Designing a minibinder against a Rheinheimera DUF721 protein

How does a small helical protein hold on to a surface that is part grease, part bare backbone and part positive charge? That was the problem posed by this site on a DUF721 domain-containing protein from Rheinheimera. Nonpolar side chains need covering, backbone groups need hydrogen-bond partners, and lysines and arginines can offer salt bridges.

The target sequence: MASVKPGPEWLSRKLSARCQQQEQKLREVLQKLWPEWRQQGGLGLAYQLQFEHFPQSLLIHVLVPADQREPVLKALPGWQVQLQQTLFKKGIVLKPPLRHISVCSDFPQLDPRCFCVFAEHLTPSG

The starting binder, 81 residues long: SLFWSSLTEEQKQLVRLERKIRRSKASNAAKMLAENGEDVSEEDAKSVYWNRFQKLVQQLSDDQLAVVNEYFEEEEEEEQQ

Structure prediction before any mutation:
């Protein structure tokens, strides 16, 4: 009979797999929501997070042209609620107040301590 | 866990109910409210549960919220099976 021995990789493996699963759920949610946000004025998307503080650490940056800034800012509370509700369908609970989406004219310098993804990495064939 | 035990029974009931309700039809949500003596339309029923849950979540510590998220994670794993 094969024996199983715990080791450092065994002790940390669950956290790594859990982080991968959480990030995959986030990608699926953003892939679902992004087409609609793009039609409403979003040009680009990036997000950052720290897994040890996820989901509250999530911050999404939406690149918006200057002439679309005001309409998008008015829509933003709705986007935050959509994010909350769609994440909840994946079993991820956000705590209010919902401040997970930021509008920018240029992508900011992302925090190097965070896991970061840009939009070209979110769009599979479609 | 110790943080699950730190929730009151009322808080635990709200968490359990919302996990059940989030996948239910509006008619089932309204039926459950009616069984508890609350006469709420099907249109409003899931919002009643959602609003109660959000009010609870706002009151939780970060550690308590983490346990609630783990509870919903367990449901996701069971669904995949």
């Amino acid at each position: 009979m094969a024996s199983v021995k715990p080791g450092p990789e065994w002790l940390s493996r669950k956290l790594s797999a859990r982080c991968q699963q959480q990030e995959q759920k986030l990608r699926e949610v953003l892939q679902k929501l992004w087409p609609e946000w793009r039609q409403q004025g979003g040009l680009g998307l990036a997000y950052q997070l720290q897994f040890e503080h996820f989901p509250q650490s999530l911050l999404i940056h939406v690149l918006v042209p200057a002439d679309q800034r005001e309409p998008v800012l008015k829509a933003l509370p709705g986007w935050q609620v959509q994010l909350q509700q769609t994440l909840f369908k994946k079993g991820i609970v956000l705590k209010p107040p919902l401040r997970h989406i930021s509008v920018c004219s240029d992508f900011p310098q992302l925090d190097p301590r965070c896991f970061c993804v840009f939009a070209e990495h979110l769009t599979p064939s479609g | 866990s110790l943080f699950w035990s730190s929730l009151t029974e009322e808080q635990k009931q709200l968490v359990r109910l919302e996990r059940k309700i989030r996948r239910s039809k509006a008619s089932n949500a309204a039926k459950m409210l009616a069984e508890n003596g609350e006469d709420v339309s099907e249109e409003d029923a899931k919002s009643v549960y959602w609003n109660r849950f959000q009010k609870l979540v706002q009151q939780l510590s970060d550690d308590q919220l983490a346990v609630v998220n783990e509870y919903f994670e367990e449901e996701e794993e069971e669904e995949q099976q």

Every structure and binding outcome here came from computation, not experiment.

At the outset, the binder's second, fourth and fifth helices gathered around target Phe88, at the end of a helix, and the following loop, which carried Gly91, Val93 and Lys95. A script introduced mutations into the running best, and they were carried forward only if the candidate improved on it.

Candidate 1. The Glu77 to Asn variant was predicted to bind more strongly. On the binder's fifth helix, the glutamate had made no lasting contact, whereas asparagine brushed target Gln21 and Lys25. A short, neutral amide may have suited this polar edge, though such light contact explained little. This became the running best.

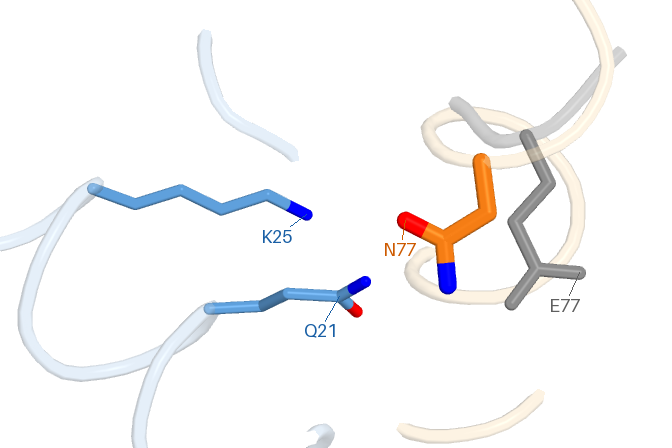
Glu77 to Asn beside target Gln21 and Lys25, with the old side chain gray, the new one orange and target residues blue. These views use one predicted model apiece and draw its polar contacts as dashes; only those that persist from model to model count as bonds in the text.

Candidate 2. Consider Phe72 to Trp with Glu76 to Gln. Relative to the running best, predicted affinity fell sharply, and no reliable complex emerged. On the fifth helix, Phe72 had rested against target Phe88, Gly91 and Val93, and Glu76 against Lys90. Either the larger ring or the lost charge could have been responsible.

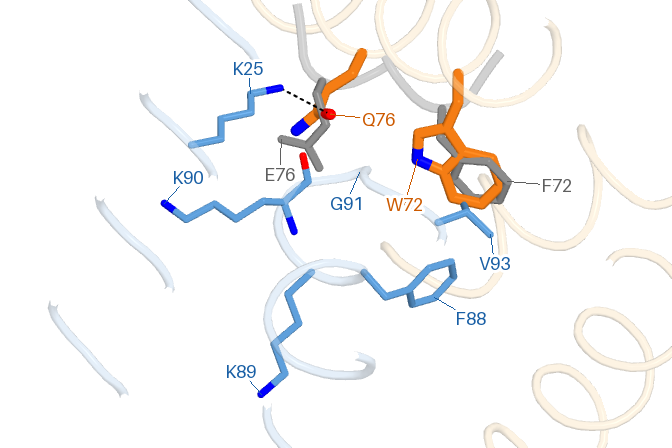
Phe72 to Trp and Glu76 to Gln near target Phe88, Lys90, Gly91 and Val93.

Candidate 3. Asn69 to Gln was expected to weaken binding greatly. The asparagine, also on the fifth helix, had touched target Pro55 and Val93 and hydrogen-bonded to the Val93 backbone. The variant could not be placed with confidence. Perhaps, in these surroundings, an extra methylene put the amide out of register.

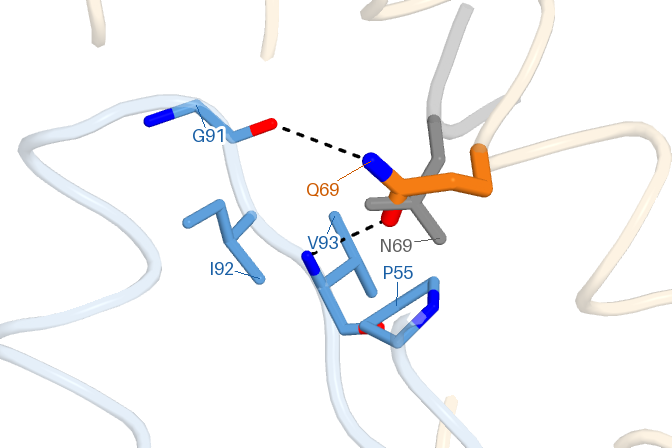
Asn69 to Gln near target Pro55, Gly91, Ile92 and Val93.

Candidate 4. The Phe72 to Ile variant was predicted to bind far less strongly, and its position on the target was uncertain. Isoleucine is hydrophobic too, but shorter and branched, so it may have been unable to span target Phe88, Gly91 and Val93 as the flat ring had.

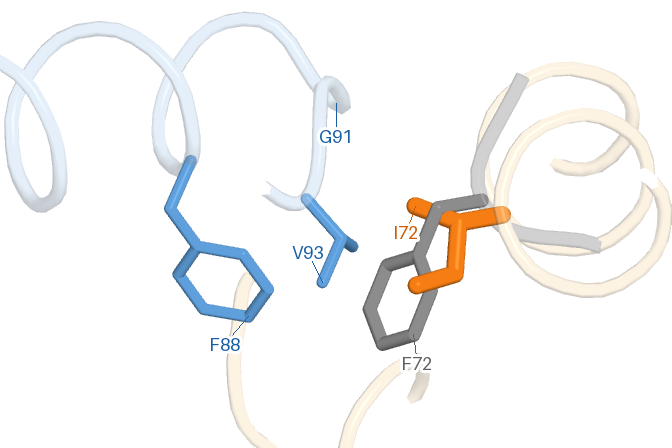
Phe72 to Ile beside target Phe88, Gly91 and Val93.

Candidate 5. Consider Asn69 to Leu. Computed affinity dropped far below that of the running best, with no dependable binding geometry. Leucine is roughly asparagine's size, but its side chain cannot hydrogen-bond, which would presumably have left the target's Val93 backbone without its partner.

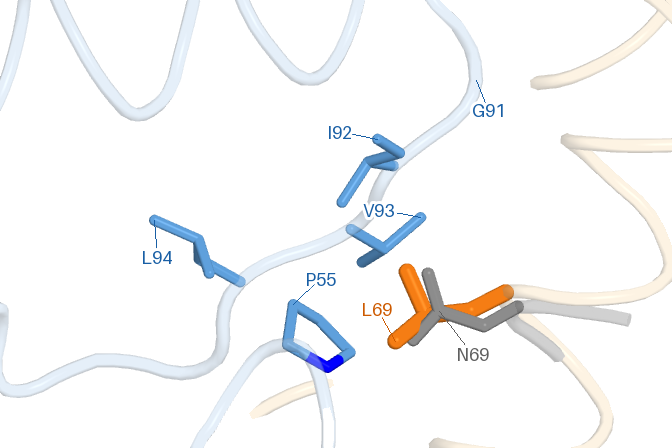
Asn69 to Leu, laid onto the earlier design's pose, near target Pro55 and Val93.

Candidate 6. Trp50 to Asn was expected to weaken binding severely. From the fourth helix, the broad indole had covered target Gln84 and Phe88. A small polar group could hardly replace that surface, which may be why no convincing complex formed in the model.

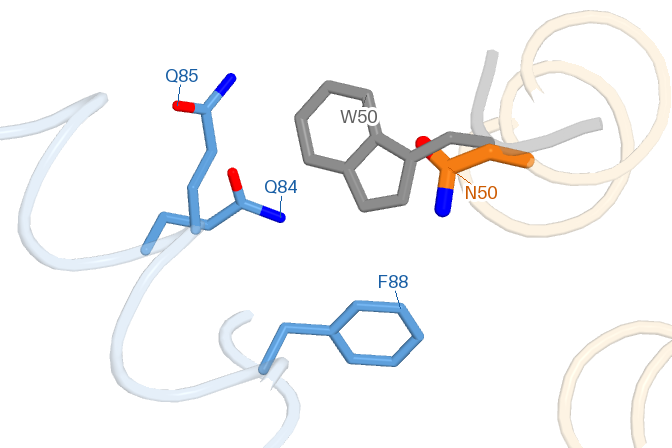
Trp50 to Asn near target Gln84, Gln85 and Phe88.

Candidate 7. The Asn69 to Tyr variant was computed to bind much less strongly, and its placement was unresolved. Tyrosine can hydrogen-bond, but its hydroxyl sits beyond a rigid ring, likely too far out to reproduce the amide's bond to the target's Val93 backbone.

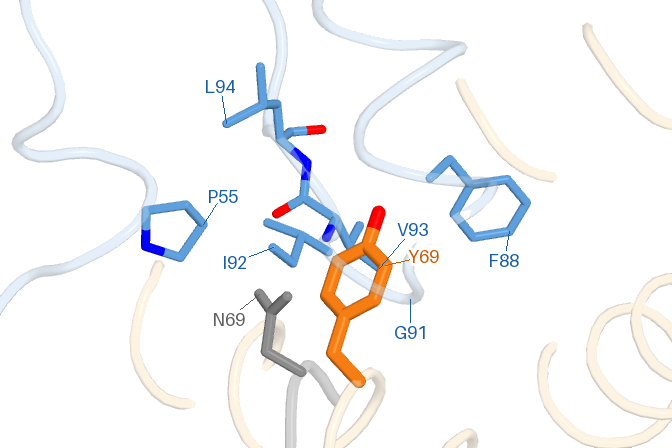
Asn69 to Tyr, superimposed on the earlier design's pose, near target Pro55, Gly91 and Val93.

Candidate 8. Consider Phe72 to Gln with Glu73 to Leu. Predicted affinity was greatly lowered, and no trustworthy pose remained. The pair removed both the ring lying on target Phe88 and Val93 and the charge that had formed a salt bridge with target Arg18. Their separate costs could not be told apart.

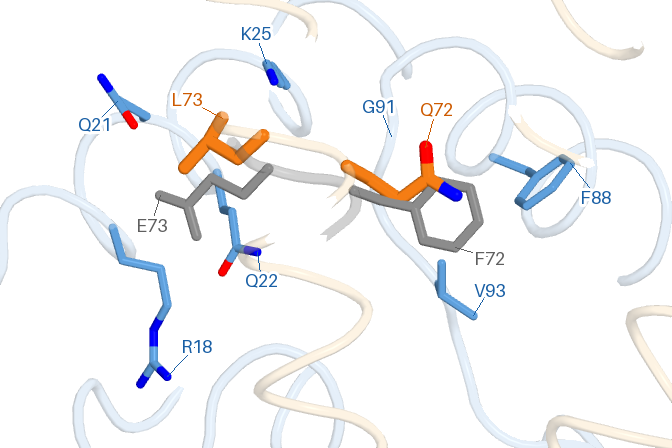
Phe72 to Gln and Glu73 to Leu near target Arg18, Phe88, Gly91 and Val93.

Candidate 9. Leu65 to Gln with Asn69 to Tyr was expected to weaken binding drastically, leaving the arrangement in doubt. Leu65, early in the fifth helix, had leaned on target Gln56, Val93 and Lys95. Since Tyr69 alone had already fared very poorly, this said little about making position 65 polar.

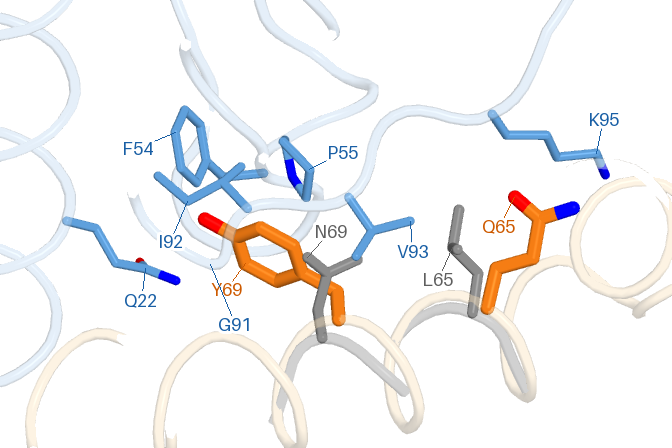
Leu65 to Gln and Asn69 to Tyr, laid onto the earlier design's pose, near target Pro55, Val93 and Lys95.

Candidate 10. The variant combining Leu65 to Phe and Asn77 to Glu was predicted to bind far less strongly. Phe65 kept target Val93 and Lys95, and exchanged Gln56 for Pro55 and Leu94. Glu77 gave up the light touch on Gln21 and Lys25. That reversal undid the earlier gain, so the ring could not be assigned the whole loss.

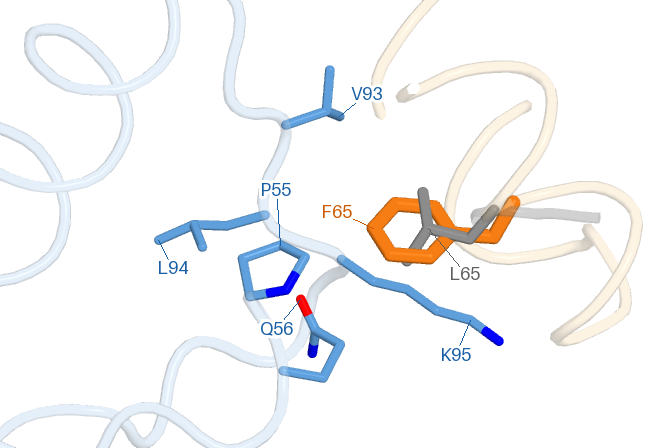
Leu65 to Phe among target Pro55, Gln56, Val93, Leu94 and Lys95.

Candidate 11. Consider Glu18 to Asp. Modelled affinity was much lower than for the running best, and the binder found no well-defined position. From the second helix, the glutamate had lain against target Phe88. Shortening it plausibly removed nonpolar contact while keeping a charge close to the ring.

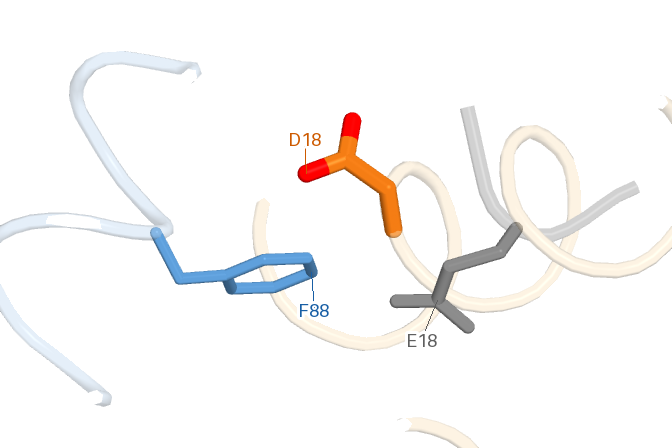
Glu18 to Asp beside target Phe88.

Candidate 12. Gln58 to Ala was expected to leave binding about as it was. At the end of the fourth helix, alanine touched target Pro96 just as glutamine had, suggesting that the amide added little. The running best kept Gln58.

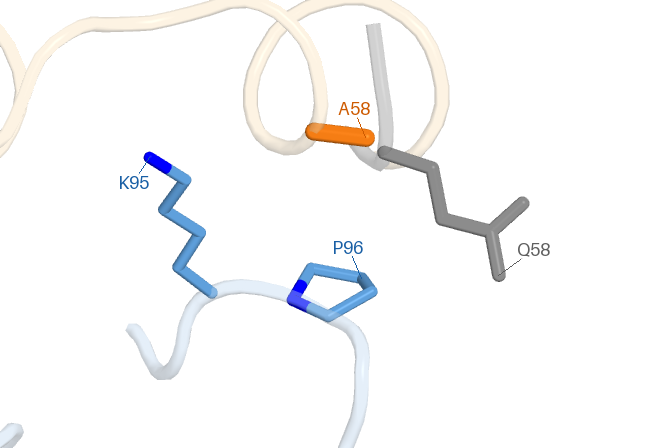
Gln58 to Ala near target Lys95 and Pro96.

Candidate 13. The Phe72 to Arg variant was predicted to bind far more weakly, with no credible pose. A flexible, charged chain was presumably a poor substitute for a ring against target Phe88, Gly91 and Val93, especially on a surface already rich in lysine.

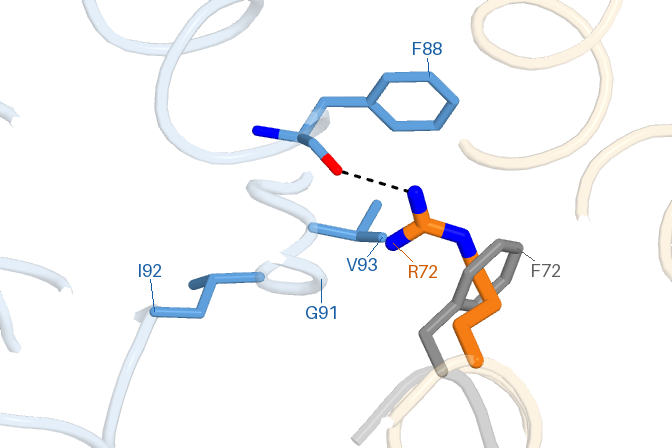
Phe72 to Arg near target Phe88, Gly91, Ile92 and Val93.

Candidate 14. Consider Val68 to Phe. Predicted affinity fell steeply, and the complex could not be modelled reliably. The valine, on the fifth helix, had only grazed target Val93. A light contact need not mean spare room, and the ring may have crowded the interface or the binder's own helices.

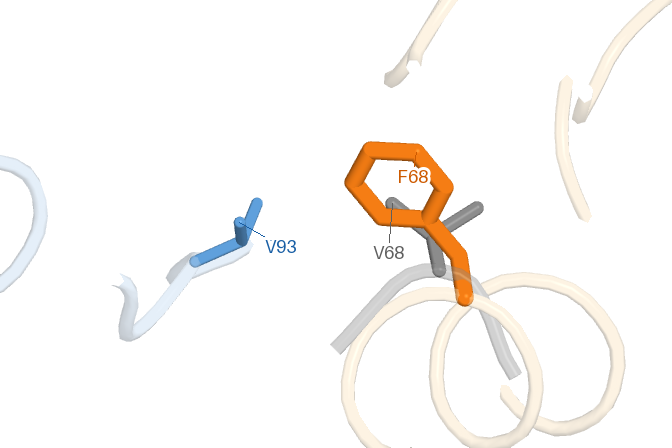
Val68 to Phe, superimposed on the earlier design's pose, beside target Val93.

Candidate 15. Phe72 to Tyr was expected to weaken binding greatly. Yet tyrosine still met target Phe88, Gly91 and Val93, while elsewhere binder Arg22 lost a hydrogen bond to the Phe88 backbone. The added hydroxyl may have been awkward to accommodate, but the contacts did not readily explain so large a drop.

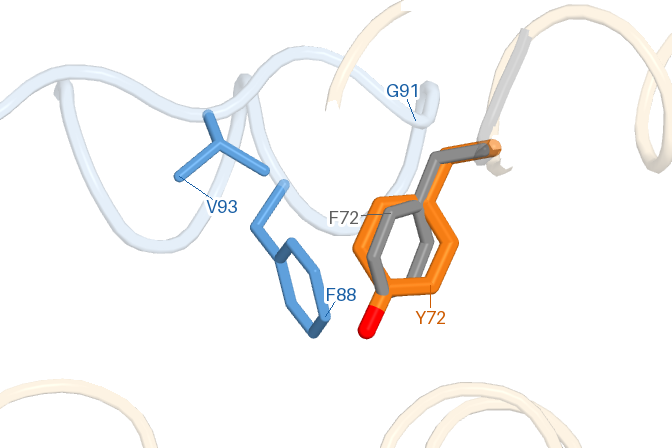
Phe72 to Tyr against target Phe88, Gly91 and Val93.

Candidate 16. The Glu70 to Phe variant was computed to bind less strongly. This fifth-helix glutamate had just reached target Arg18, whereas phenylalanine made no persistent contact. Even a loosely placed negative charge may have helped attract the arginine.

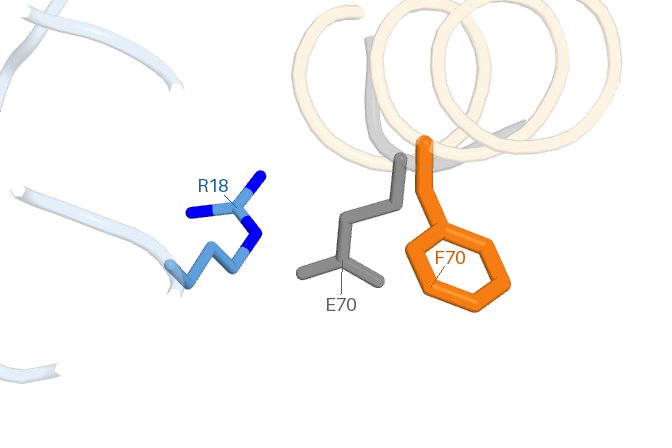
Glu70 to Phe near target Arg18.

Candidate 17. Consider Glu18 to Tyr with Asn69 to Gln. Relative to the running best, predicted affinity rose greatly, and both were carried forward. Tyr18 kept the contact with target Phe88, now with an aromatic ring. Gln69 touched Pro55 and Ile92 and hydrogen-bonded to the backbone of both Gly91 and Val93. Binder Ile21, Arg22 and Glu70 gained packing against target Phe88, Lys89 and Arg18, respectively. Meanwhile Phe88 lost its contact with binder Phe72 and its backbone bond to Arg22. Gln69 alone had fared very badly, so Tyr18 may have shifted the fit to suit the longer amide. Tyr18 was never tested by itself.

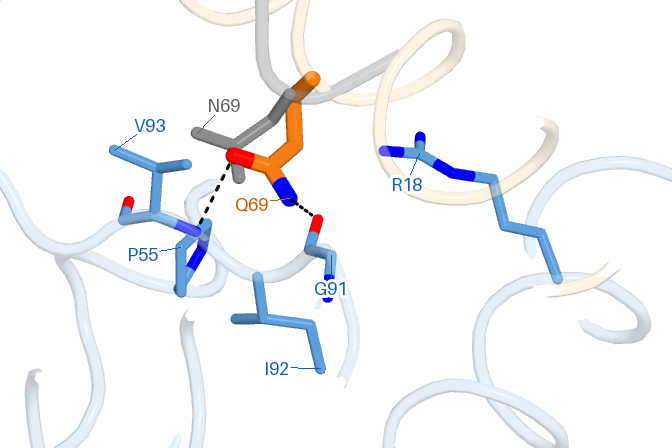
Asn69 to Gln near target Arg18, Pro55, Gly91, Ile92 and Val93.

Candidate 18. Ile21 to Val was expected to improve binding. Both side chains, on the second helix, packed against target Phe88, so the contacts did not explain the gain. One carbon fewer might have eased crowding around the ring. Val21 joined the running best.

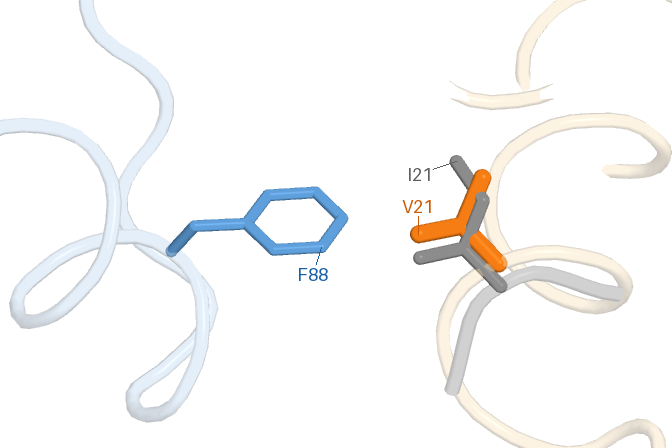
Ile21 to Val beside target Phe88.

Candidate 19. The Phe53 to Leu variant was predicted to bind much less strongly. From the fourth helix, phenylalanine had bridged target Phe88 and Val93, but leucine reached only Phe88. Elsewhere, binder Tyr18 gained contact with target Gly91, Glu73 packed on Arg18, and Glu76 formed a salt bridge with Lys25. Binder Glu70 lost its packing on Arg18, Glu73 its backbone bond to Lys25, and Glu76 its contact with Lys89. The new contacts apparently could not compensate for a smaller side chain at the center.

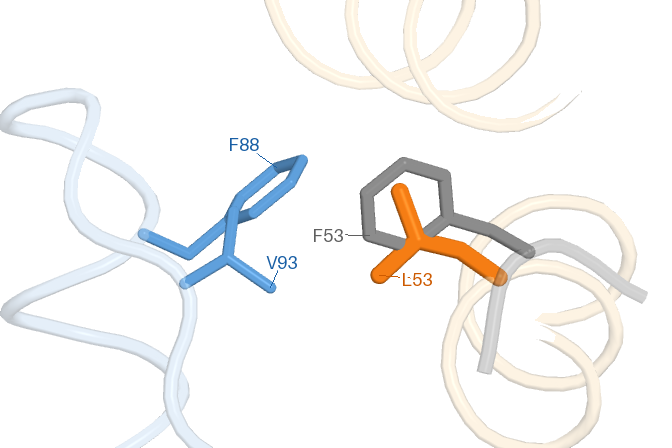
Phe53 to Leu near target Phe88 and Val93.

The best design overall was candidate 18, carrying Glu18 to Tyr, Ile21 to Val, Asn69 to Gln and Glu77 to Asn. Its interface was modelled with confidence, and it was predicted to bind far more strongly than the starting binder.

The final sequence: SLFWSSLTEEQKQLVRLYRKVRRSKASNAAKMLAENGEDVSEEDAKSVYWNRFQKLVQQLSDDQLAVVQEYFEEEENEEQQ

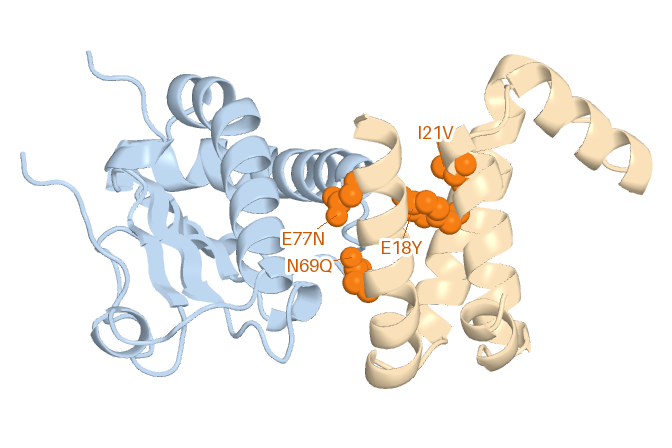
The whole final complex, with the target pale blue, the binder pale orange and side chains that differ from the start as orange spheres.

So what did this target want? The predictions favored a closely fitted, largely aromatic cover for its Phe88 and Val93. Binder Tyr18, Val21 and Trp50 lay against Phe88, Phe53 bridged the two, and Phe72 covered Gly91 and Val93. For the exposed loop backbone, they favored an amide at binder position 69: asparagine alongside Glu18, or glutamine alongside Tyr18.

Around that center, the preferred design was mostly polar. Binder Asp62 paired with target Lys95, and Glu70 and Glu73 with target Arg18. Binder Arg22 hydrogen-bonded to the Lys89 backbone, Gln54 to Gln84, and Asn77 to target Gln21 and Lys25. Position 58 tolerated alanine.

The predictions argued against smaller side chains at binder positions 50 and 53, aspartate at 18, leucine or tyrosine at 69, and phenylalanine at 68 or 70. They also disfavored every replacement tried for Phe72, even tyrosine.